# Nanobody design against a Blastococcus YdhG-like protein

The target was a YdhG-like domain-containing protein from Blastococcus.

Target sequence: MSGPEPFPDEAVRGYVDALTPDGRALFDRFSALVLAEHPEATMTWAYAMPTFVVGERRLHVGVWKHGLSLYGWDADRSGGFCDRYPTLCGDRGTLKLPHREMARIPDEHLRDLVRATFAA

Starting nanobody, numbered sequentially rather than by an antibody scheme: EVQLVESGGGLVQPGGSLRLSCAASGRTLSTYDTAWFRQAPGQEREFVAGIISDGDPILYADSVRGRFTNSRDNSKNTLYLQMNSLRAEDTAVYYCAADRDINFNYIDQASAYAYWGQGTLVTVSS

Computed backbone of the complex, before any changes:
């Protein structure tokens, strides 16, 4: 439900509408995978970024010149992703996914990541 | 170790603007996670804005969204906080802070940062 000022939905829409086509493709791909695993997921706005919410879990998603980044993320909740792609993972609460890396990562591996990220 | 010095604070009327600077020395800021915090009398330090070490992302507390612009000029080794549409509740001592390898889950917590400037006072008063 939209309101008279920028609510989270309007802020997210504005952010997404301003993305480059390549950036939008990354965002849309990741978002579709989140919703496929968690149809109950909602989207809000935090730290000037789209933020997925599943239960008490939040994941901030930023789209940058270099690619997609996940913030507020925990490497212990990777669902095997960090075993497969150890150079993309660290212990800083951030997962950076450059355009080139996203192009080579199958949807199945991103689904495993999403499932683990939001597990209770 | 990095050394930080804030400047640009002062007295301003509501609706006005100020630009704060944080000059760094000893180390280049581009390898640090950086943040602005503020502290009003009798309050805990509050996260205002931040920049992750490689310049992505640039973060803002909801209370300053749309009014403040946080930036870094690597050539001058300096952080800037442009503050527009100032309100009385923005009155505080503003600090810049830095550290390496901060976990994003704690980016808005003052305890995550080892290096601090001395602070610069911003007073918004009619």
């Amino acid at each position: 439900m939209s309101g008279p000022e920028p609510f989270p939905d309007e802020a997210v829409r504005g952010y997404v509408d301003a993305l480059t086509p390549d950036g939008r493709a990354l965002f849309d791909r990741f978002s579709a995978l989140v919703l496929a695993e968690h149809p109950e997921a909602t989207m809000t706005w935090a730290y000037a970024m789209p933020t997925f919410v599943v239960g008490e879990r939040r994941l901030h998603v930023g789209v940058w010149k270099h690619g997609l980044s996940l913030y507020g993320w925990d490497a212990d909740r990777s669902g095997g992703f960090c075993d497969r792609y150890p150079t993309l993972c660290g212990d800083r609460g951030t997962l950076k996914l450059p355009h080139r890396e996203m192009a080579r990562i199958p949807d199945e591996h991103l689904r495993d990541l999403v499932r683990a990220t939001f597990a209770a | 170790e990095v050394q930080l010095v804030e400047s640009g604070g002062g007295l301003v009327q509501p609706g006005g603007s100020l630009r704060l600077s944080c000059a760094a020395s000893g180390r280049t800021l581009s390898t640090y996670d950086t943040a602005w915090f503020r502290q009003a009398p009798g309050q805990e330090r509050e996260f205002v804005a931040g920049i992750i070490s490689d310049g992505d992302p640039i973060l803002y507390a909801d209370s300053v969204r749309g009014r403040f612009t946080n930036s870094r000029d690597n050539s001058k080794n300096t952080l800037y906080l442009q503050m527009n549409s100032l309100r009385a509740e923005d009155t505080a001592v503003y600090y810049c802070a830095a550290d390496r390898d901060i976990n994003f889950n704690y980016i808005d917590q003052a305890s995550a940062y080892a290096y601090w400037g001395q602070g610069t006072l911003v007073t918004v008063s009619s």

Nothing was measured in a lab; the structures and the effects of all changes were computed predictions.

## 1. Asp56Val/Asn103Pro/Phe104Met

Asp56Val/Asn103Pro/Phe104Met decreased predicted affinity relative to the starting nanobody, which remained the template. In that template, Asp56 of CDR2 rested against the target's Trp64. In CDR3, Asn103 hydrogen-bonded to the backbone of target Asp91, while Phe104 sat among target Tyr47, His60, Tyr71 and Gly93 and made a main-chain hydrogen bond with Arg92.

The variant could not be placed reliably on the target. Methionine lacks a flat ring and proline restricts the backbone, so either may have unsettled CDR3, but neither was tested alone.

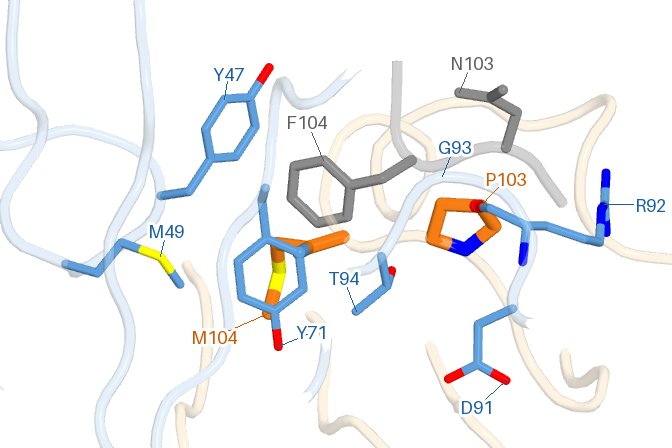
Phe104Met and Asn103Pro, with old side chains in gray, new ones in orange, and target residues including Tyr47, Tyr71 and Arg92 in blue. Each close-up shows one of several predicted models, with close polar atoms joined by dashes; the discussion ignores those that don't recur across predictions.

## 2. Asp54Tyr/Asp56Leu/Phe104Ala

The combination Asp54Tyr/Asp56Leu/Phe104Ala was expected to hurt and was dropped. The binder's Asp54 had formed a salt bridge with target Lys96, which neutral tyrosine cannot reproduce, and alanine left only a methyl group where Phe104 had met the target's aromatic rings. No convincing complex emerged. Either loss could have contributed, as could the change beside target Trp64.

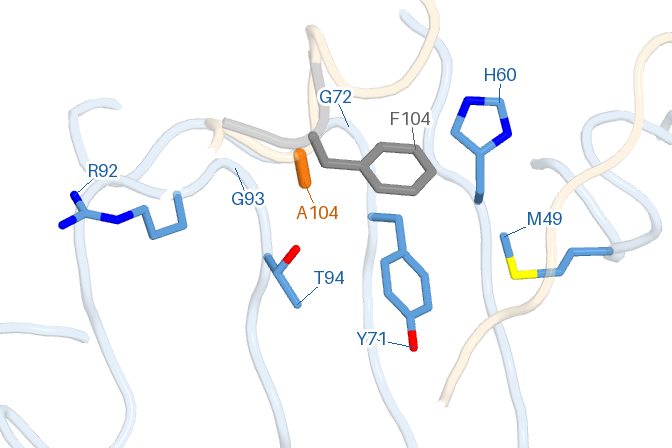
Phe104Ala laid onto the template's pose, near target His60, Tyr71 and Gly93.

## 3. Pro57Phe/Asp101Gly

With Pro57Phe/Asp101Gly, predicted affinity decreased, so the template stood. The binder's Pro57 had lain against target Trp64 and Tyr71, and its Asp101 had paired with the charge of target Arg92. The new binding mode was uncertain. Glycine removed that pairing and may have loosened CDR3, while phenylalanine may have been too bulky for its site.

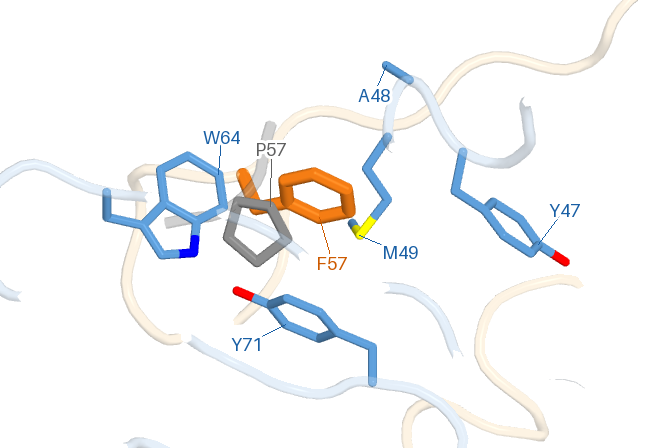
Pro57Phe with target Tyr47, Met49, Trp64 and Tyr71.

## 4. Ile102Leu

Ile102Leu left predicted affinity about the same and was not adopted. Both versions of this CDR3 residue only grazed target Arg92. Moving a branch within a side chain of the same size apparently mattered little at the edge of this interface.

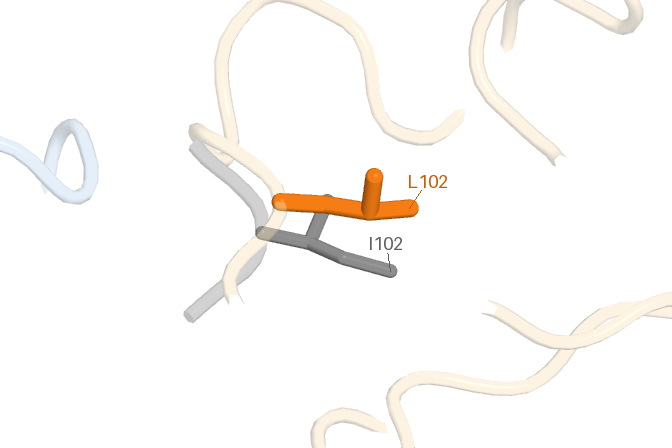
Ile102Leu, with no target residue near enough to be drawn.

## 5. Gly55Asp/Pro57Leu

Together, Gly55Asp/Pro57Leu were expected to help, and this design became the template. The binder's Gly55 had made no consistent contact, whereas Asp55 hydrogen-bonded to target Tyr71 and formed a salt bridge with Lys96. Leu57 kept proline's contacts with target Trp64 and Tyr71 and also reached Met49.

Both CDR2 changes made chemical sense: a carboxylate met a hydroxyl and a positive charge, and a longer aliphatic side chain met a nonpolar surface. Because they arrived together, neither could be given the credit.

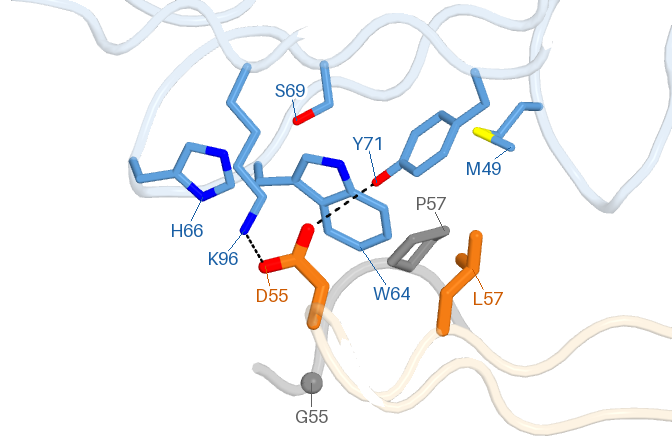
Gly55Asp and Pro57Leu beside target Met49, Trp64, Tyr71 and Lys96.

## 6. Leu57Val/Leu59Phe/Phe104Tyr

Leu57Val/Leu59Phe/Phe104Tyr sharply decreased predicted affinity against the new template and was discarded. No dependable pose remained to inspect. Valine shortened the side chain that had reached target Met49, and phenylalanine enlarged the one resting on target Tyr47. Tyrosine added a hydroxyl to the binder's closely surrounded Phe104 ring, where it may have lacked room or a partner. Even these conservative changes were poorly tolerated as a set.

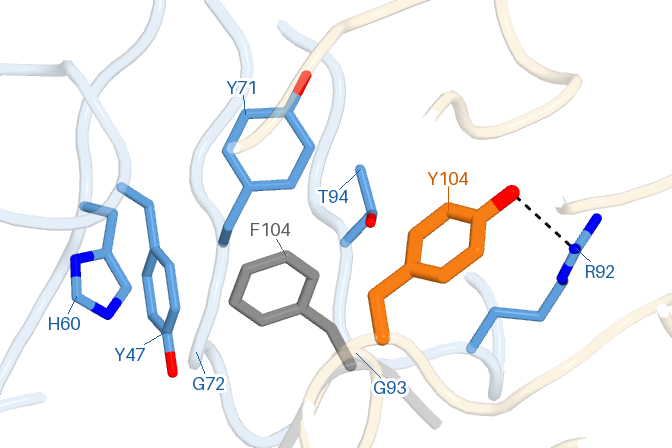
Phe104Tyr among target Tyr47, His60, Tyr71 and Gly93.

## 7. Leu59Val/Asp101Thr/Phe104Ser

Introducing Leu59Val/Asp101Thr/Phe104Ser was expected to hurt badly, and the template was kept. Valine offered less reach toward target Tyr47, threonine had no charge for target Arg92, and small, polar serine could not fill the space of Phe104. With the variant's position unresolved, a combined loss of packing and charge pairing was only a plausible reading.

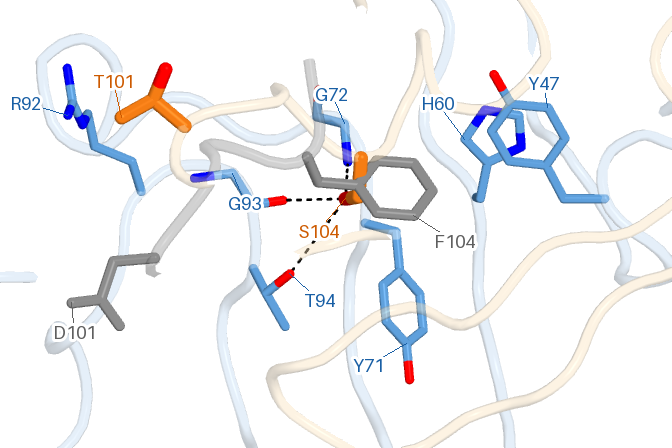
Phe104Ser and Asp101Thr with target Tyr47, His60, Tyr71 and Arg92.

## 8. Leu57Gly/Leu59Tyr/Asp101Thr

For Leu57Gly/Leu59Tyr/Asp101Thr, the decrease in predicted affinity was large, and none of the changes was retained. Glycine removed the side chain that had covered target Met49, Trp64 and Tyr71. Tyrosine put a bigger group beside target Tyr47, and threonine again gave up the charge facing Arg92. The complex was poorly defined although the binder still had Phe104, so that ring alone seemed insufficient to hold it.

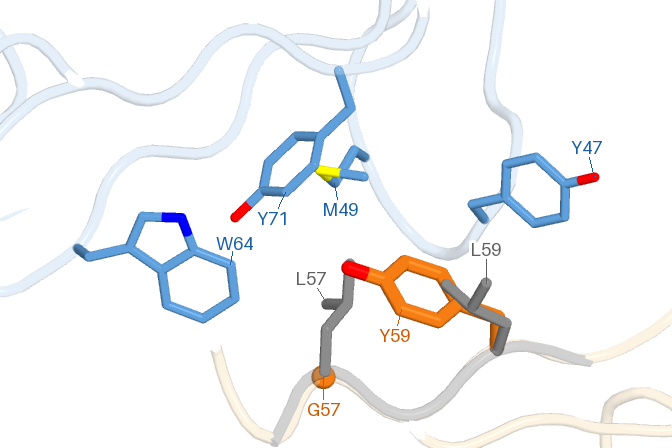
Leu57Gly and Leu59Tyr superimposed on the template's pose, with target Tyr47, Met49, Trp64 and Tyr71.

## 9. Ile52Tyr

The single change Ile52Tyr was expected to hurt severely and was rejected. The binder's Ile52 had no persistent target contact, and the variant had no reliable placement, so contacts did not explain the result. Perhaps the larger ring disturbed the shape of CDR2 or crowded the space between the proteins.

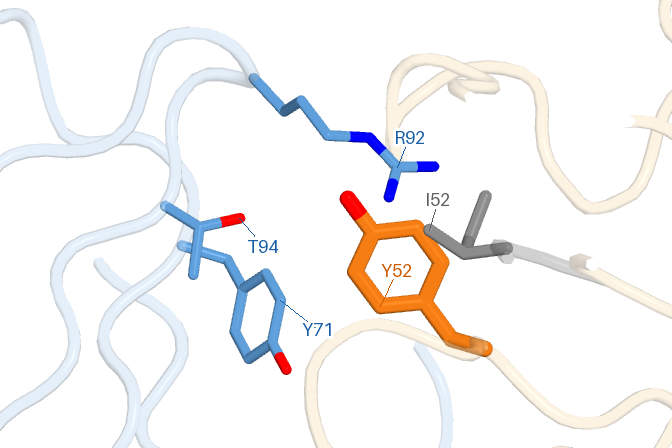
Ile52Tyr near target Tyr71, Arg92 and Thr94.

## 10. Ile52Tyr/Leu57Asn

Ile52Tyr/Leu57Asn greatly decreased predicted affinity, leaving the template as it was. Asparagine put a polar amide where leucine had touched target Met49, Trp64 and Tyr71, and no clear binding mode was found. Since Ile52Tyr had produced a large decrease by itself, this design said little about the binder's Asn57.

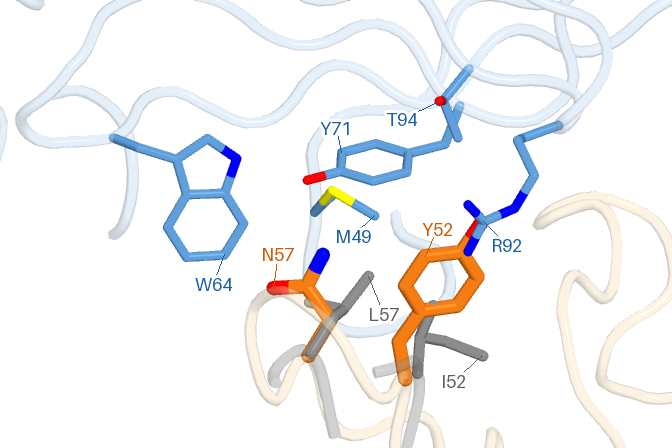
Ile52Tyr and Leu57Asn laid onto the template's pose, with target Met49, Trp64, Tyr71 and Arg92.

## 11. Ile102Trp

After Ile102Trp, predicted affinity decreased steeply, and the change was set aside. The binder's Ile102 had merely brushed target Arg92, yet the tryptophan variant could not be positioned with confidence. Leucine had been tolerated in design 4, which suggested a limit on size or shape: an indole may not have fitted without rearranging CDR3.

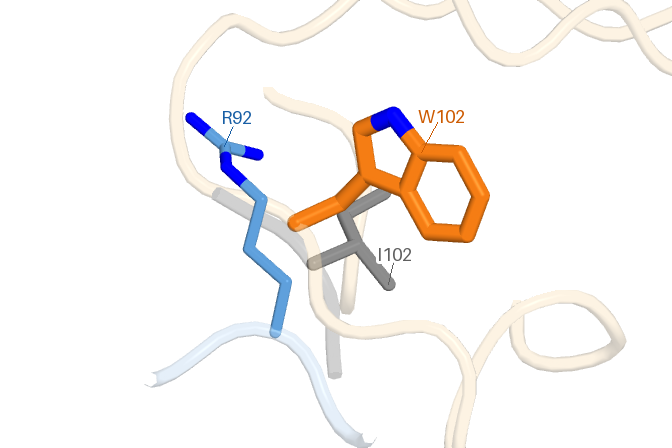
Ile102Trp next to target Arg92.

## 12. Leu57Gly/Leu59Ile/Phe104Gln

Leu57Gly/Leu59Ile/Phe104Gln was expected to hurt a great deal and went no further. All three binder positions had lain against target aromatics, including Trp64, Tyr47 and Tyr71. Glycine removed one side chain, isoleucine reshaped another, and glutamine replaced a rigid ring with a flexible polar group. Poorer packing was a likely cause, though there was no trustworthy pose to confirm it.

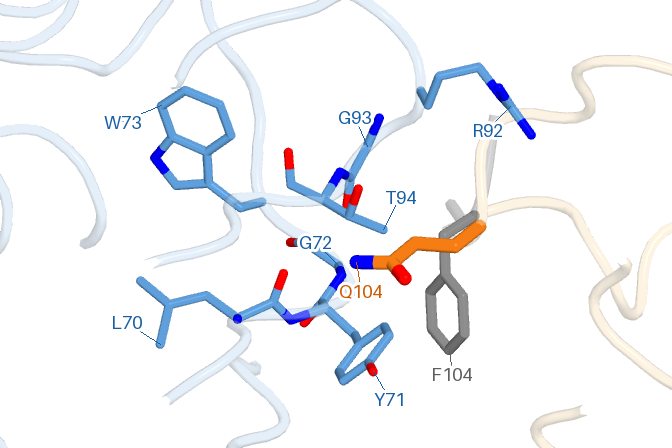
Phe104Gln overlaid on the template's pose, beside target Tyr71, Gly72, Arg92 and Gly93.

## 13. Leu57Asn/Ile58Thr/Asn103His

With Leu57Asn/Ile58Thr/Asn103His, predicted affinity increased, and all three changes entered the template. Asn57 stayed against target Trp64 but gave up Met49 and Tyr71. Thr58 lightly touched that tryptophan, where isoleucine had made no lasting contact. His103 still lay against target Arg92, added packing on Gly93, and hydrogen-bonded to the backbone of Gly93 instead of Asp91.

The interface also shifted elsewhere. The binder's Asp33 in CDR1 gained a salt bridge with target Arg92, its framework Phe47 met target Tyr47, and its Leu59 reached target Tyr71, perhaps making up for the departed leucine. In exchange, the binder lost the salt bridge from Asp54 to target Lys96, the packing of Asp101 on target Arg92, and a hydrogen bond from Asn105 to the backbone of target Trp73. The gain may have reflected this wider resettling and could not be assigned to one change.

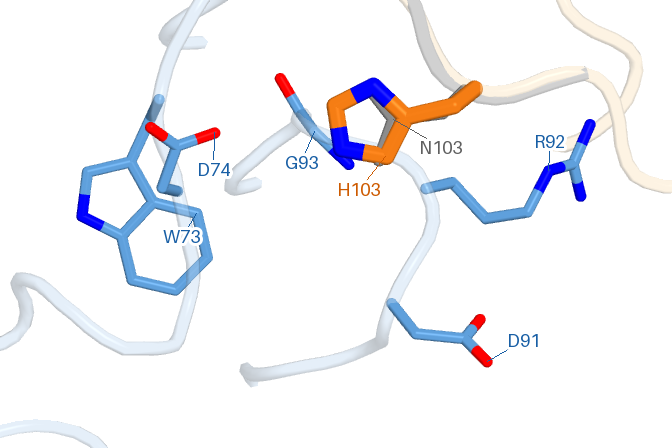
Asn103His with target Trp73, Asp91, Arg92 and Gly93.

## 14. Ile52Tyr

On the updated template, Ile52Tyr was expected to hurt heavily and was not kept. The binder's Ile52 now skimmed target Arg92 and Thr94, but tyrosine once more left the complex undefined. The same result in two backgrounds strengthened the inference that this position had little room for a large ring.

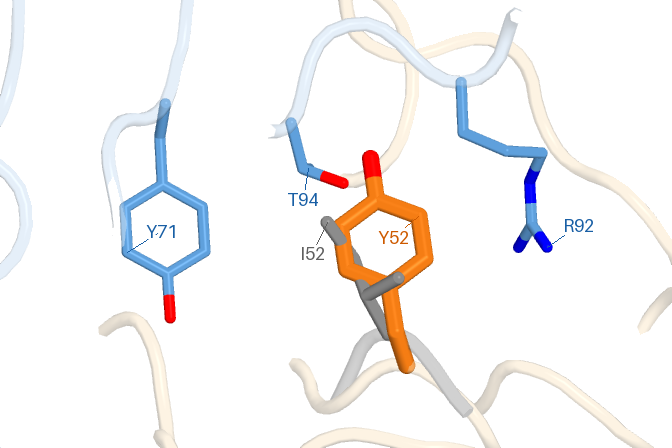
Ile52Tyr placed on the template's pose, near target Tyr71, Arg92 and Thr94.

## 15. Ile102Leu/His103Arg

The pair Ile102Leu/His103Arg brought a large decrease in predicted affinity and was dropped. In the template, the backbone of Ile102 hydrogen-bonded to target Arg92, whereas Leu102 made only glancing contact. Arg103 stayed against target Arg92 but lost histidine's contacts with Gly93, bonding to the Asp91 backbone as asparagine once had.

A positive charge beside the target's arginine may have been unfavorable. Still, Ile102Leu had been neutral only on an earlier template, so it could not be cleared of a part here.

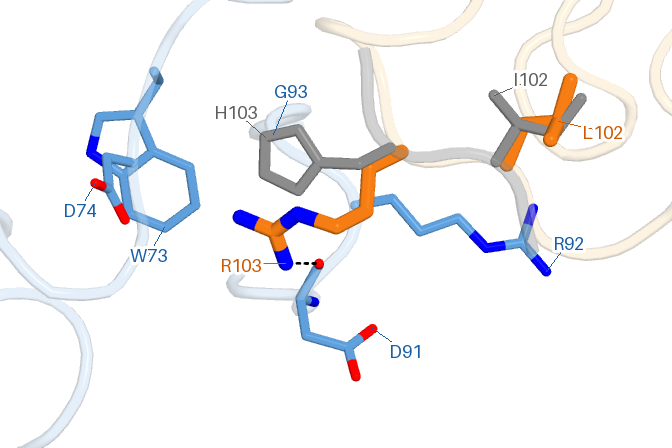
His103Arg and Ile102Leu with target Asp91, Arg92 and Gly93.

## 16. Asn57Glu

Asn57Glu was expected to hurt strongly, so asparagine stayed. The binder's Asn57 had rested on target Trp64, and the glutamate variant gave no credible pose. Proline, leucine and asparagine, all uncharged, had each been accommodated here. A longer, charged side chain probably paid too much to shed water beside this largely nonpolar patch.

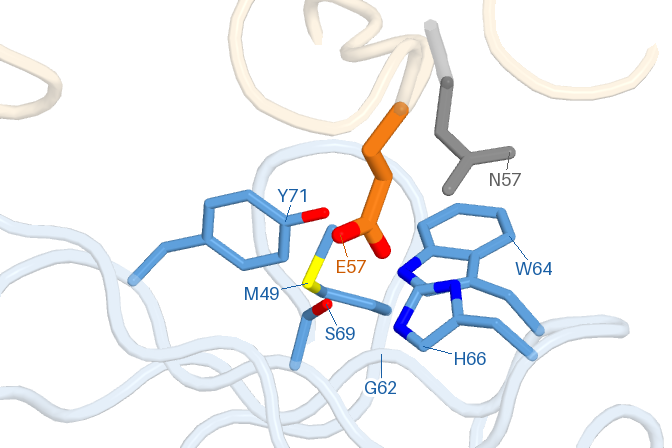
Asn57Glu laid onto the template's pose, with target Met49, Trp64, His66 and Tyr71.

## 17. Ser53Glu

Ser53Glu increased predicted affinity and was carried forward. The binder's Ser53 had scarcely reached target Arg92. Glu53 extended along target Arg92 and Lys96, hydrogen-bonded to Thr94 and formed a salt bridge with Lys96. Nearby, the binder's Asp55 regained its salt bridge to that lysine while losing its hydrogen bond and packing with target Tyr71, and its Leu59 picked up target Met49.

As the only change, glutamate could be credited with the gain. Its length and charge apparently suited this basic patch, in contrast to the aromatic surroundings of binder position 57.

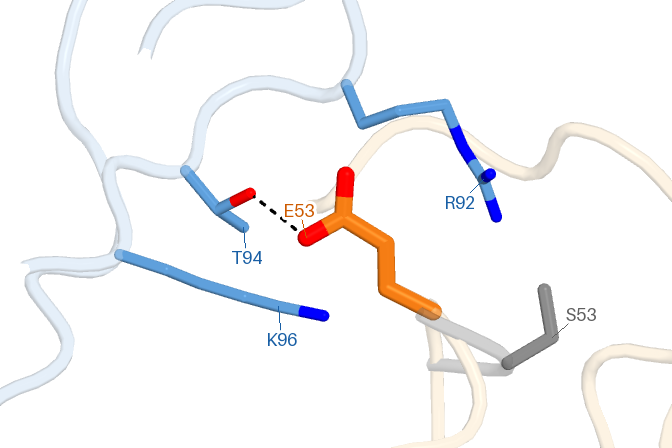
Ser53Glu with target Arg92, Thr94 and Lys96.

## The final design

Design 17 was the best overall, with predicted affinity far above that of the starting nanobody and a confidently modelled interface. It carried Ser53Glu/Gly55Asp/Pro57Asn/Ile58Thr/Asn103His.

Final sequence: EVQLVESGGGLVQPGGSLRLSCAASGRTLSTYDTAWFRQAPGQEREFVAGIIEDDDNTLYADSVRGRFTNSRDNSKNTLYLQMNSLRAEDTAVYYCAADRDIHFNYIDQASAYAYWGQGTLVTVSS

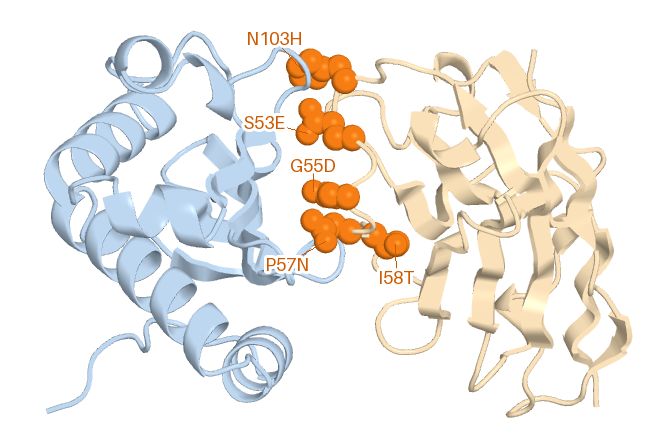
The whole final complex, with the target in pale blue, the binder in pale orange, and side chains that differ from the start as orange spheres.

## What this target wants from a binder

The predictions favored acidic side chains facing the target's basic residues: Glu53 and Asp55 toward target Lys96, and Asp33 toward target Arg92. Of these, only Glu53 was shown to help in isolation.

On the target's aromatic surface, the favored designs kept the binder's Phe104 among target Tyr47, His60 and Tyr71, and ended with its Leu59 across target Tyr47, Met49 and Tyr71. Every design replacing either residue fared worse, though always with other changes present. Binder position 57 suited a modest, uncharged side chain against target Trp64.

In CDR3, the predictions favored a loop that hydrogen-bonded to target Arg92 through the backbone at positions 102 and 104, with His103 reaching target Gly93 and Asp108 bonding to target Tyr47. The binder's framework residues Phe47, Tyr60, Asp62 and Arg65 completed the interface along target Trp45 to Ala48, but were never varied.

The predictions argued against tyrosine at binder position 52, tryptophan at 102, glutamate at 57 and, less certainly, arginine at 103. Positions 52 and 102 were best left as isoleucine: sparse contact with the target did not mean that a larger side chain would be tolerated.